The target is the zinc import ATP-binding protein ZnuC from Clostridium.

Target sequence: MNIPIIKIKNLVKKYDDRVIFDNVSLNIMKGESIALTGNNSMGKSTLIKALCGLTSINSGEIIRDKNLKFNYIPEKFSQLNIKAGEYIKLIGEIEGISKDNLLKKTNYFYKEFNLEKMINISMKNLSKGTLQKISVIQAFLSKPYILLLDEPLSGQDSESQKMFIKMVKELIKDDVTVIMSCHESFLID

Starting minibinder: MRIKVKRGDVTVTYDFDIDDRGNLVILVAVRFTDADDDDDDSVLAAVVYIGDPNGKLDNLPKIV

Predicted complex (target, then binder):
């Protein structure tokens, strides 16, 4: 596959006086898995947000193929006064997932991540690790063309990280393009 | 054009635009209800659709 699904041409991004990107060009190919690593966390998050149009660029182009669906999951969950299960249901409704299919997928994920007792708890009362599990689950409710994940493994125990990586590898086998930021060594090989 | 749908502590925003190539772009963002409209750090999840308005996409966003 030699046709890029996203083409970045001469990207310049600044916040006030701080240069985040200076003339960056990059092609992202369909079905590619890309791990954004390194210590520049602002740069990684900024690139992911720019790819999905959540932040502007100062100059250059981000050219996206047509007929695409992106899912973006940021690192942070804030203190929401909404039950975790209701939040996941809202995401499923936005994506148009049938009630039966949503129930099947959520039941599977709640068992696999040991969250069955947590879904009726308000998200503001959940630990960061539990909130990160909820964040990860919402990424797998449907199959996007492109999945954008910001620090999805942060706060997860080793077993949950292995499960997440297995799930991402299955998406890649199904020709889903995955772009994720990671700090270090638990990257997808 | 933006549509806002408030669901308690979260607000779902639907931004509709036409890109330079004439493709429909729909950005659906789940945000804190009290966040500034332009605050990209308030986004809790987003789904982006890019496509021909007359094309067939199986998983178009739903207005909740």
């Amino acid at each position: 596959m030699n046709i890029p699904i996203i083409k970045i041409k001469n990207l310049v991004k600044k916040y006030d006086d701080r240069v985040i990107f200076d003339n960056v060009s990059l092609n992202i190919m369909k079905g590619e898995s890309i791990a954004l690593t390194g210590n520049n966390s602002m740069g990684k998050s900024t690139l992911i947000k720019a790819l999905c149009g959540l932040t502007s660029i100062n100059s250059g182009e981000i050219i996206r193929d047509k007929n695409l669906k992106f899912n973006y999951i940021p690192e942070k969950f804030s203190q929401l006064n909404i039950k975790a299960g209701e939040y996941i249901k809202l995401i499923g409704e936005i994506e148009g997932i049938s009630k039966d299919n949503l129930l099947k997928k959520t039941n599977y994920f709640y068992k696999e991540f040991n969250l069955e007792k947590m879904i009726n708890i308000s998200m503001k009362n959940l630990s960061k690790g539990t909130l990160q599990k909820i964040s990860v689950i919402q990424a797998f409710l449907s199959k996007p063309y492109i999945l954008l994940l910001d620090e999805p493994l942060s706060g997860q125990d080793s077993e949950s990280q292995k499960m997440f990586i297995k799930m991402v590898k299955e998406l890649i086998k199904d020709d889903v393009t995955v772009i994720m930021s990671c700090h270090e060594s638990f990257l997808i090989d | 054009m933006r549509i806002k749908v408030k669901r308690g502590d979260v607000t779902v925003t639907y931004d509709f635009d036409i890109d330079d190539r004439g493709n429909l772009v729909i950005l659906v963002a789940v945000r804190f209800t009290d966040a500034d409209d332009d605050d990209d750090d308030s986004v809790l999840a987003a789904v982006v659709y890019i496509g021909d308005p007359n094309g067939k996409l199986d998983n178009l966003p739903k207005i909740v």

All structures and binding effects here are computed predictions, not measurements.

## Round 1: V48L

V48, on the binder's fourth strand, sits against target C52 and F70 and pairs with the F70 backbone. Predicted binding after V48L is about the same, so the starting design remains the template, the best design so far and the one we build on. Leucine keeps those contacts and reaches target R64, but binder I50 loses F70, so the changes may cancel.

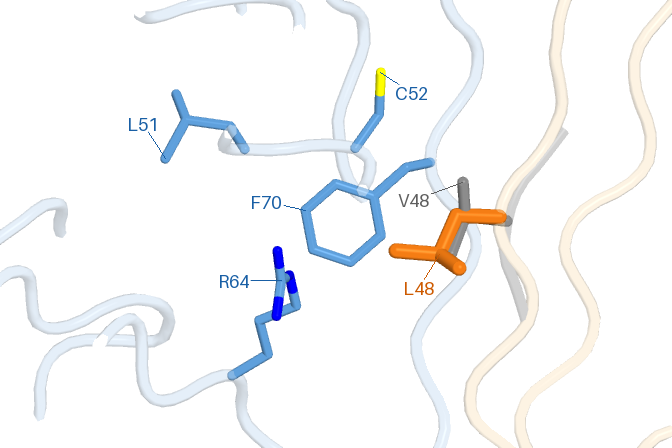
V48L beside target L51, C52, R64 and F70, with the old side chain gray, the new one orange and target residues blue. Only one of the repeated predictions is pictured each time, with dashes for its possible hydrogen bonds; a bond that most other predictions lack is treated as absent in the text.

## Round 2: N59S

N59 lies in a binder loop and has no steady contact with the target. For N59S, the computed result is parity with the template, which stays. Serine only grazes target K69, probably too lightly to matter.

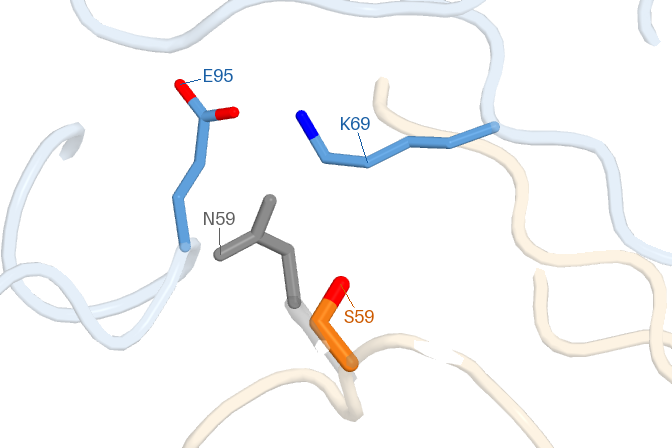
N59S with target K69 and E95.

## Round 3: V48P

Proline now replaces binder V48, the strand residue that touches target C52 and pairs with F70. Against the template, V48P is expected to lose on binding, and it is dropped. The model cannot place this variant reliably, so there are no new contacts to read. Proline has no amide hydrogen to donate, which would plausibly disrupt the backbone pairing that valine and leucine both support.

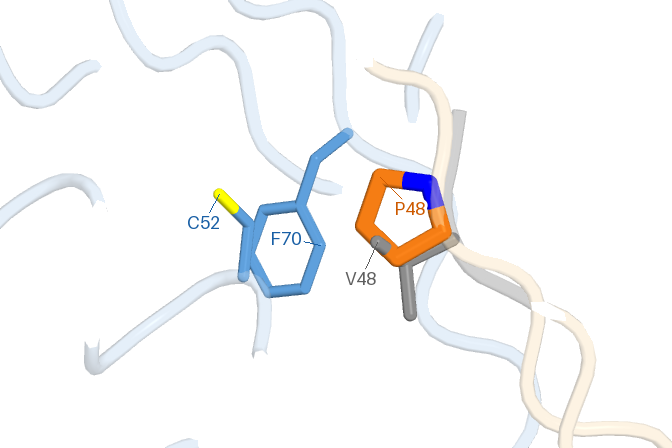
V48P with target C52 and F70.

## Round 4: F32P

F32, on the binder's third strand, rests against S78 and L80 in a target loop. Once F32P is in the sequence, affinity is expected to be higher, and this variant becomes the template. Proline keeps L80 and gives up S78, so the contacts do not explain the gain. Its ring may suit the local backbone shape, but that is a guess.

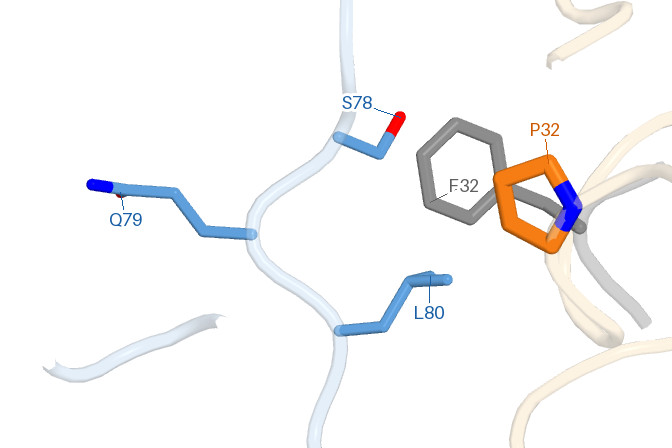
F32P with target S78, Q79 and L80.

## Round 5: Y49I

Binder Y49, on the fourth strand, lies against target K69. For Y49I, predicted binding persists about unchanged, and the template keeps tyrosine. Isoleucine only brushes target L68 and K69. Elsewhere the binder gains contacts with target L90, I94 and Q138, while its losses include the salt bridge from R7 to target E93 and the backbone bond from K62 to target I94. It looks like an even trade.

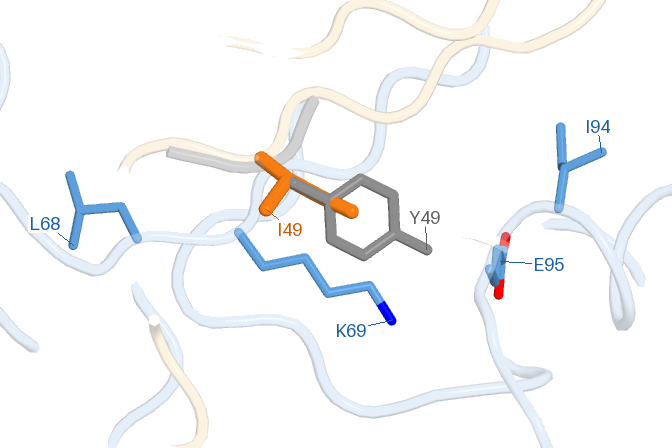
Y49I with target L68, K69, I94 and E95.

## Round 6: A46V/P53I

On the binder's fourth strand, A46 touches target Y72 and pairs with its backbone, while P53, in the following loop, meets target N67. Modelled binding after A46V/P53I is about the same, and neither mutation is kept. Valine preserves the Y72 contacts and adds target L54, whereas isoleucine finds no steady partner. Binder L44 picks up target Y87, but V10 and V43 lose target L80 and Y72, respectively. Valine seems tolerated, though the mutations could be masking each other.

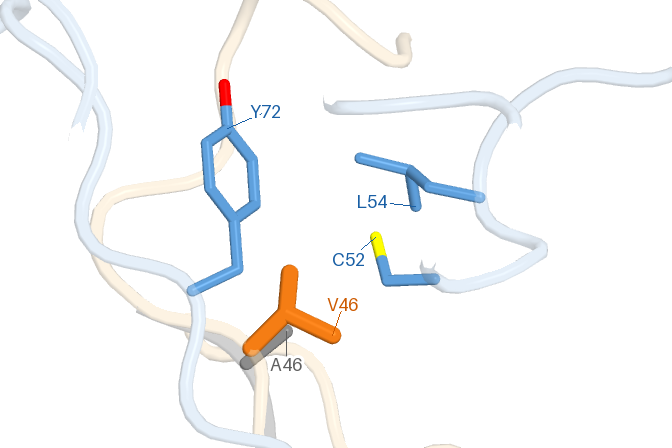
A46V with target C52, L54 and Y72.

## Round 7: N59K

In the current template, binder loop residue N59 just skims target K69. The prediction for N59K is binding on a par with the template, so asparagine stays. Lysine makes no lasting contact and presumably faces solvent. A backbone hydrogen bond appears between binder L44 and target Q138, without evident benefit.

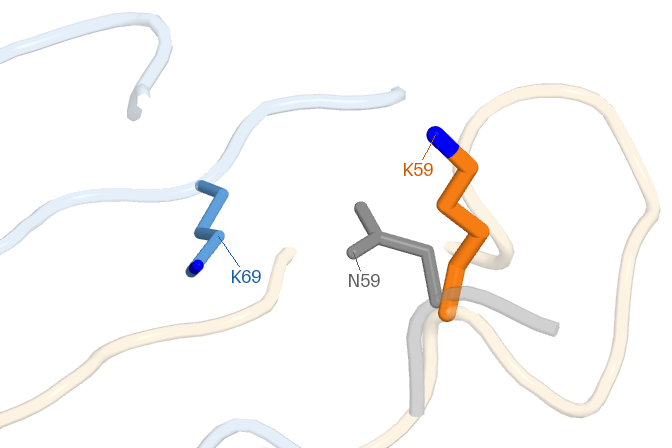
N59K with target K69.

## Round 8: L27N

L27, on the binder's third strand, leans on L54 in a target loop. Against the template, L27N is predicted to lose on binding, and it is set aside. Asparagine hardly reaches L54, and binder D40 and V43 lose their contacts with it too. The leucine probably holds together a small cluster around this hydrophobic side chain, a job that a shorter, polar amide does poorly.

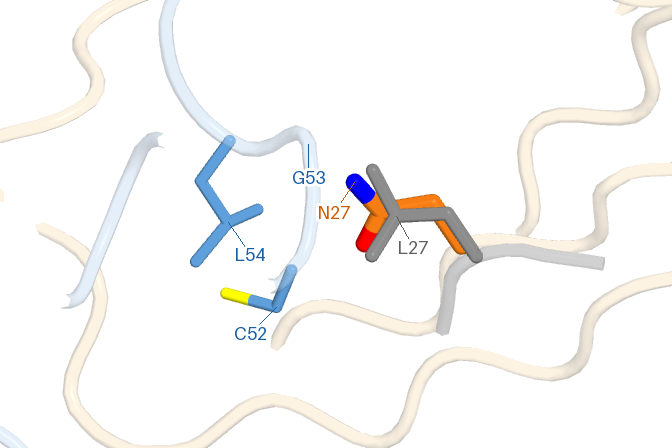
L27N with target C52, G53 and L54.

## Round 9: V48L/G51I

Both positions are on the binder's fourth strand, where V48 contacts target C52 and F70, and G51 lightly touches target N67. With V48L/G51I, modelled binding improves, and both mutations join F32P in the template.

Leucine again adds target R64 and keeps the F70 pairing, while I51 remains at the fringe of N67. Binder L44 gains target Y87 and Q138, and binder A46 gains target L54, although V28 and I50 lose target I94 and F70, respectively. V48L alone ties in round 1, which hints at a role for G51I or the combination. But that comparison lacks F32P, and G51I is not tested alone, so the credit belongs to the pair.

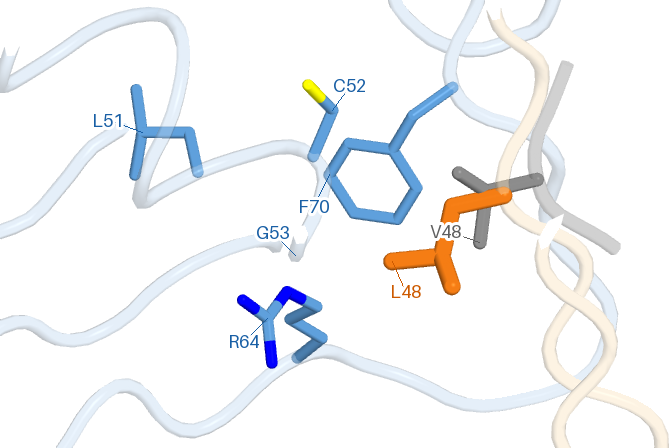
V48L with target L51, C52, G53, R64 and F70.

## Round 10: S42A

S42, in the binder loop before the fourth strand, has only a glancing contact with target S78. With S42A in place, predicted affinity is essentially unchanged, and the template stands. Alanine grazes target K76, and binder D41 gains a backbone hydrogen bond to that residue. The serine hydroxyl appears to contribute little.

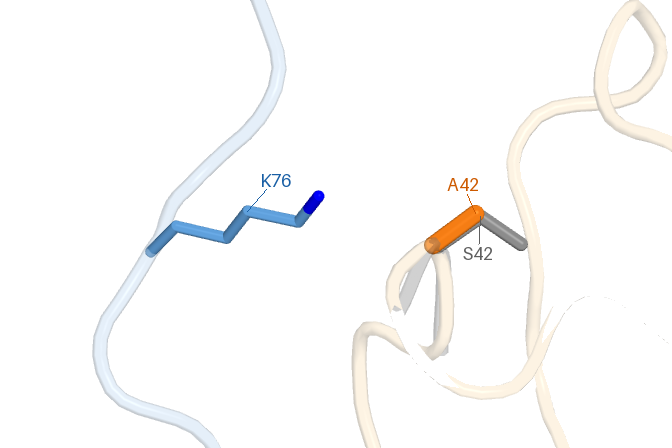
S42A with target K76.

## Round 11: N59R

Binder N59 now makes faint contact with target E95 and G96 from its loop. For N59R, binding is expected to hold level, so the mutation is not carried forward. Arginine lies along target E95, G96 and I97 and hydrogen bonds to the G96 backbone, while binder D40 gains target K49. The new positive charge also comes close to target K69. That repulsion, or the cost of ordering a long side chain, may offset the added contacts.

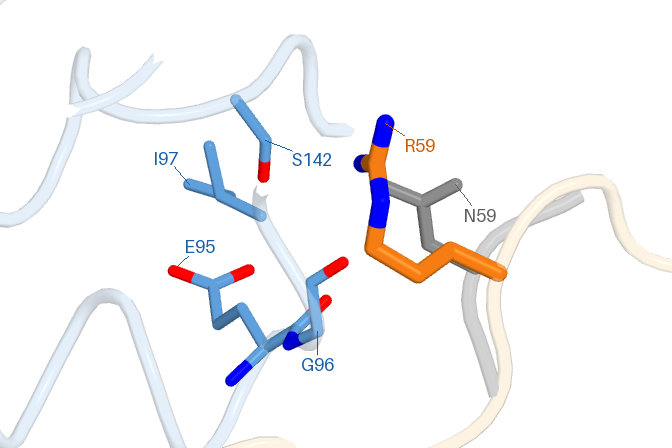
N59R with target E95, G96, I97 and S142.

## Round 12: A46L/P61E

Binder A46 sits against target L54 and Y72 within the paired strand, and P61, in the binder's terminal loop, just reaches target I94. Predicted binding after A46L/P61E is far weaker, and the template is retained.

Leucine keeps the alanine's contacts and adds target C52, while glutamate has no steady partner. Among other shifts, binder L27 slips from target L54 to G53, and binder L44 loses target F77. Leucine may crowd L27 away from L54, though replacing the loop proline with a charged residue could also be costly.

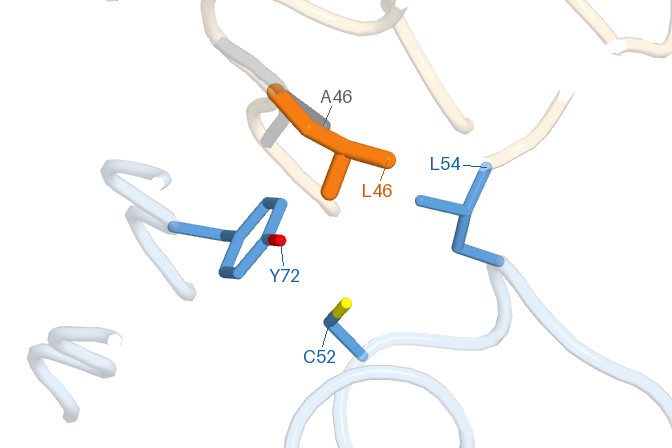
A46L with target C52, L54 and Y72.

## Round 13: A46Q/I50M

Binder A46, next to target L54 and Y72, now changes together with I50, which lies further along the strand, touches target R64 and K66, and pairs with the N67 and L68 backbone. For A46Q/I50M, the computed result is a large loss in binding relative to the template, and both mutations are dropped.

Backbone pairing survives at both positions. Glutamine adds a hydrogen bond to the target C52 backbone, and methionine keeps R64 but loses K66. Binder L27 again leaves target L54, and binder V43 leaves target Y72. Crowding at position 46 would fit this round and the previous one, as well as the tie with the more compact valine, but a second mutation confounds each case.

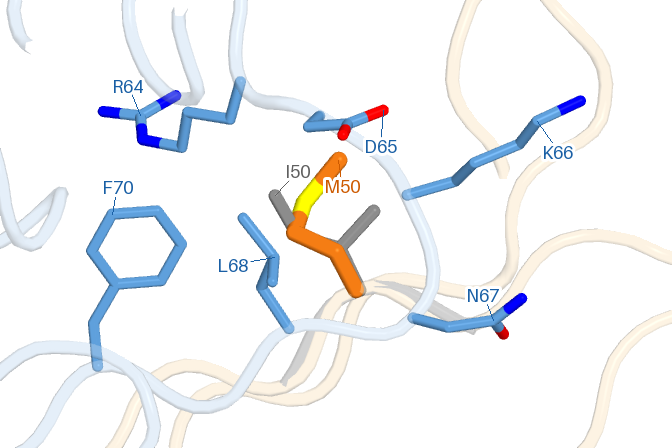
I50M with target R64, D65, K66, N67, L68 and F70.

## Round 14: D9E

D9, in the loop between the binder's first two strands, touches target N81 and hydrogen bonds to its backbone. Against the template, D9E is predicted to tie on binding, so aspartate stays. The longer glutamate keeps the contact but loses the hydrogen bond, suggesting that this bond is worth little.

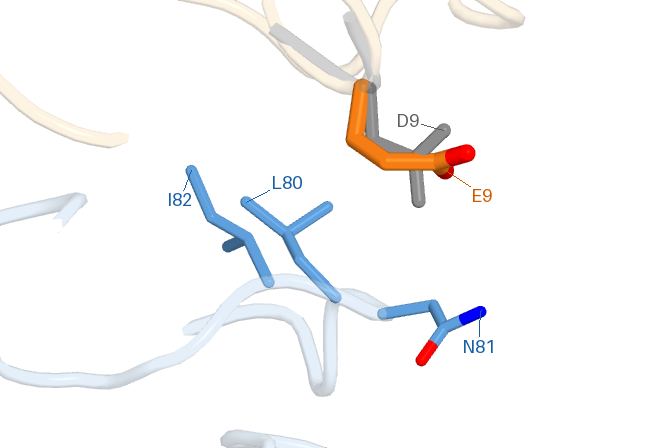
D9E with target L80, N81 and I82.

## Round 15: V47R

V47, on the binder's fourth strand, lies against target K69 and N71. Once V47R is in the sequence, affinity is predicted to be higher, and the mutation enters the template. Arginine keeps N71, forms a salt bridge with target E95, and hydrogen bonds to both the side chain and backbone of target Q138. Binder D40 and I50 also gain target K49 and L68, respectively. Reaching polar partners on the target's helices seems to outweigh the nearby positive charge of K69 and the contacts lost by binder L44 and L57.

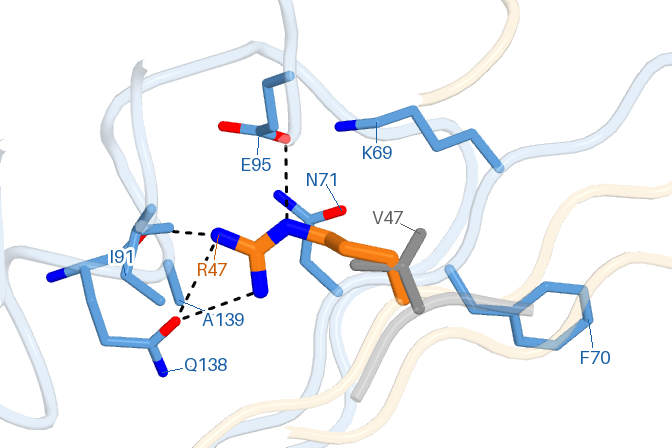
V47R with target K69, F70, N71, I91, E95, Q138 and A139.

## What the target wants from a binder

The best design in the series carries F32P/V47R/V48L/G51I. Its predicted binding is far better than that of the start, and its interface is modelled with confidence.

Final sequence: MRIKVKRGDVTVTYDFDIDDRGNLVILVAVRPTDADDDDDDSVLAARLYIIDPNGKLDNLPKIV

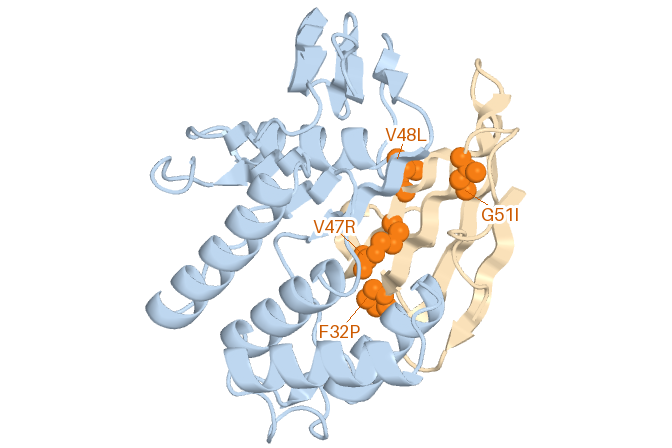
The final complex, with the target pale blue, the binder pale orange and the side chains of F32P/V47R/V48L/G51I as orange spheres.

The predictions favor a binder strand that pairs with the target's backbone: position 46 with target Y72, 48 with F70, and 50 with N67 and L68. Along it, they favor a small side chain at 46, a long positive one at 47 to reach target E95 and Q138, and an aliphatic one at 48 against target C52 and F70. Leucine at 48 comes out ahead only in the variant that also has isoleucine at 51, and the best design keeps isoleucine at 50.

Hydrophobic contacts flank this strand. Binder L27 and V43 cover target L54, binder V10, P32 and L44 meet target L80, and binder V12, V28 and V64 meet target I94. At 32, proline is preferred to phenylalanine. Binder R7, D41 and D52 form salt bridges with target E93, K49 and K66, respectively, though no mutation tests them directly.

The predictions argue against proline at 48, a short polar residue at 27 and, less certainly, side chains as long as leucine or glutamine at 46. The substitutions tried at 9, 42, 49 and 59 make little difference, even when they add contacts. Preserving the strand pairing and the packing around target L54 appears to matter more.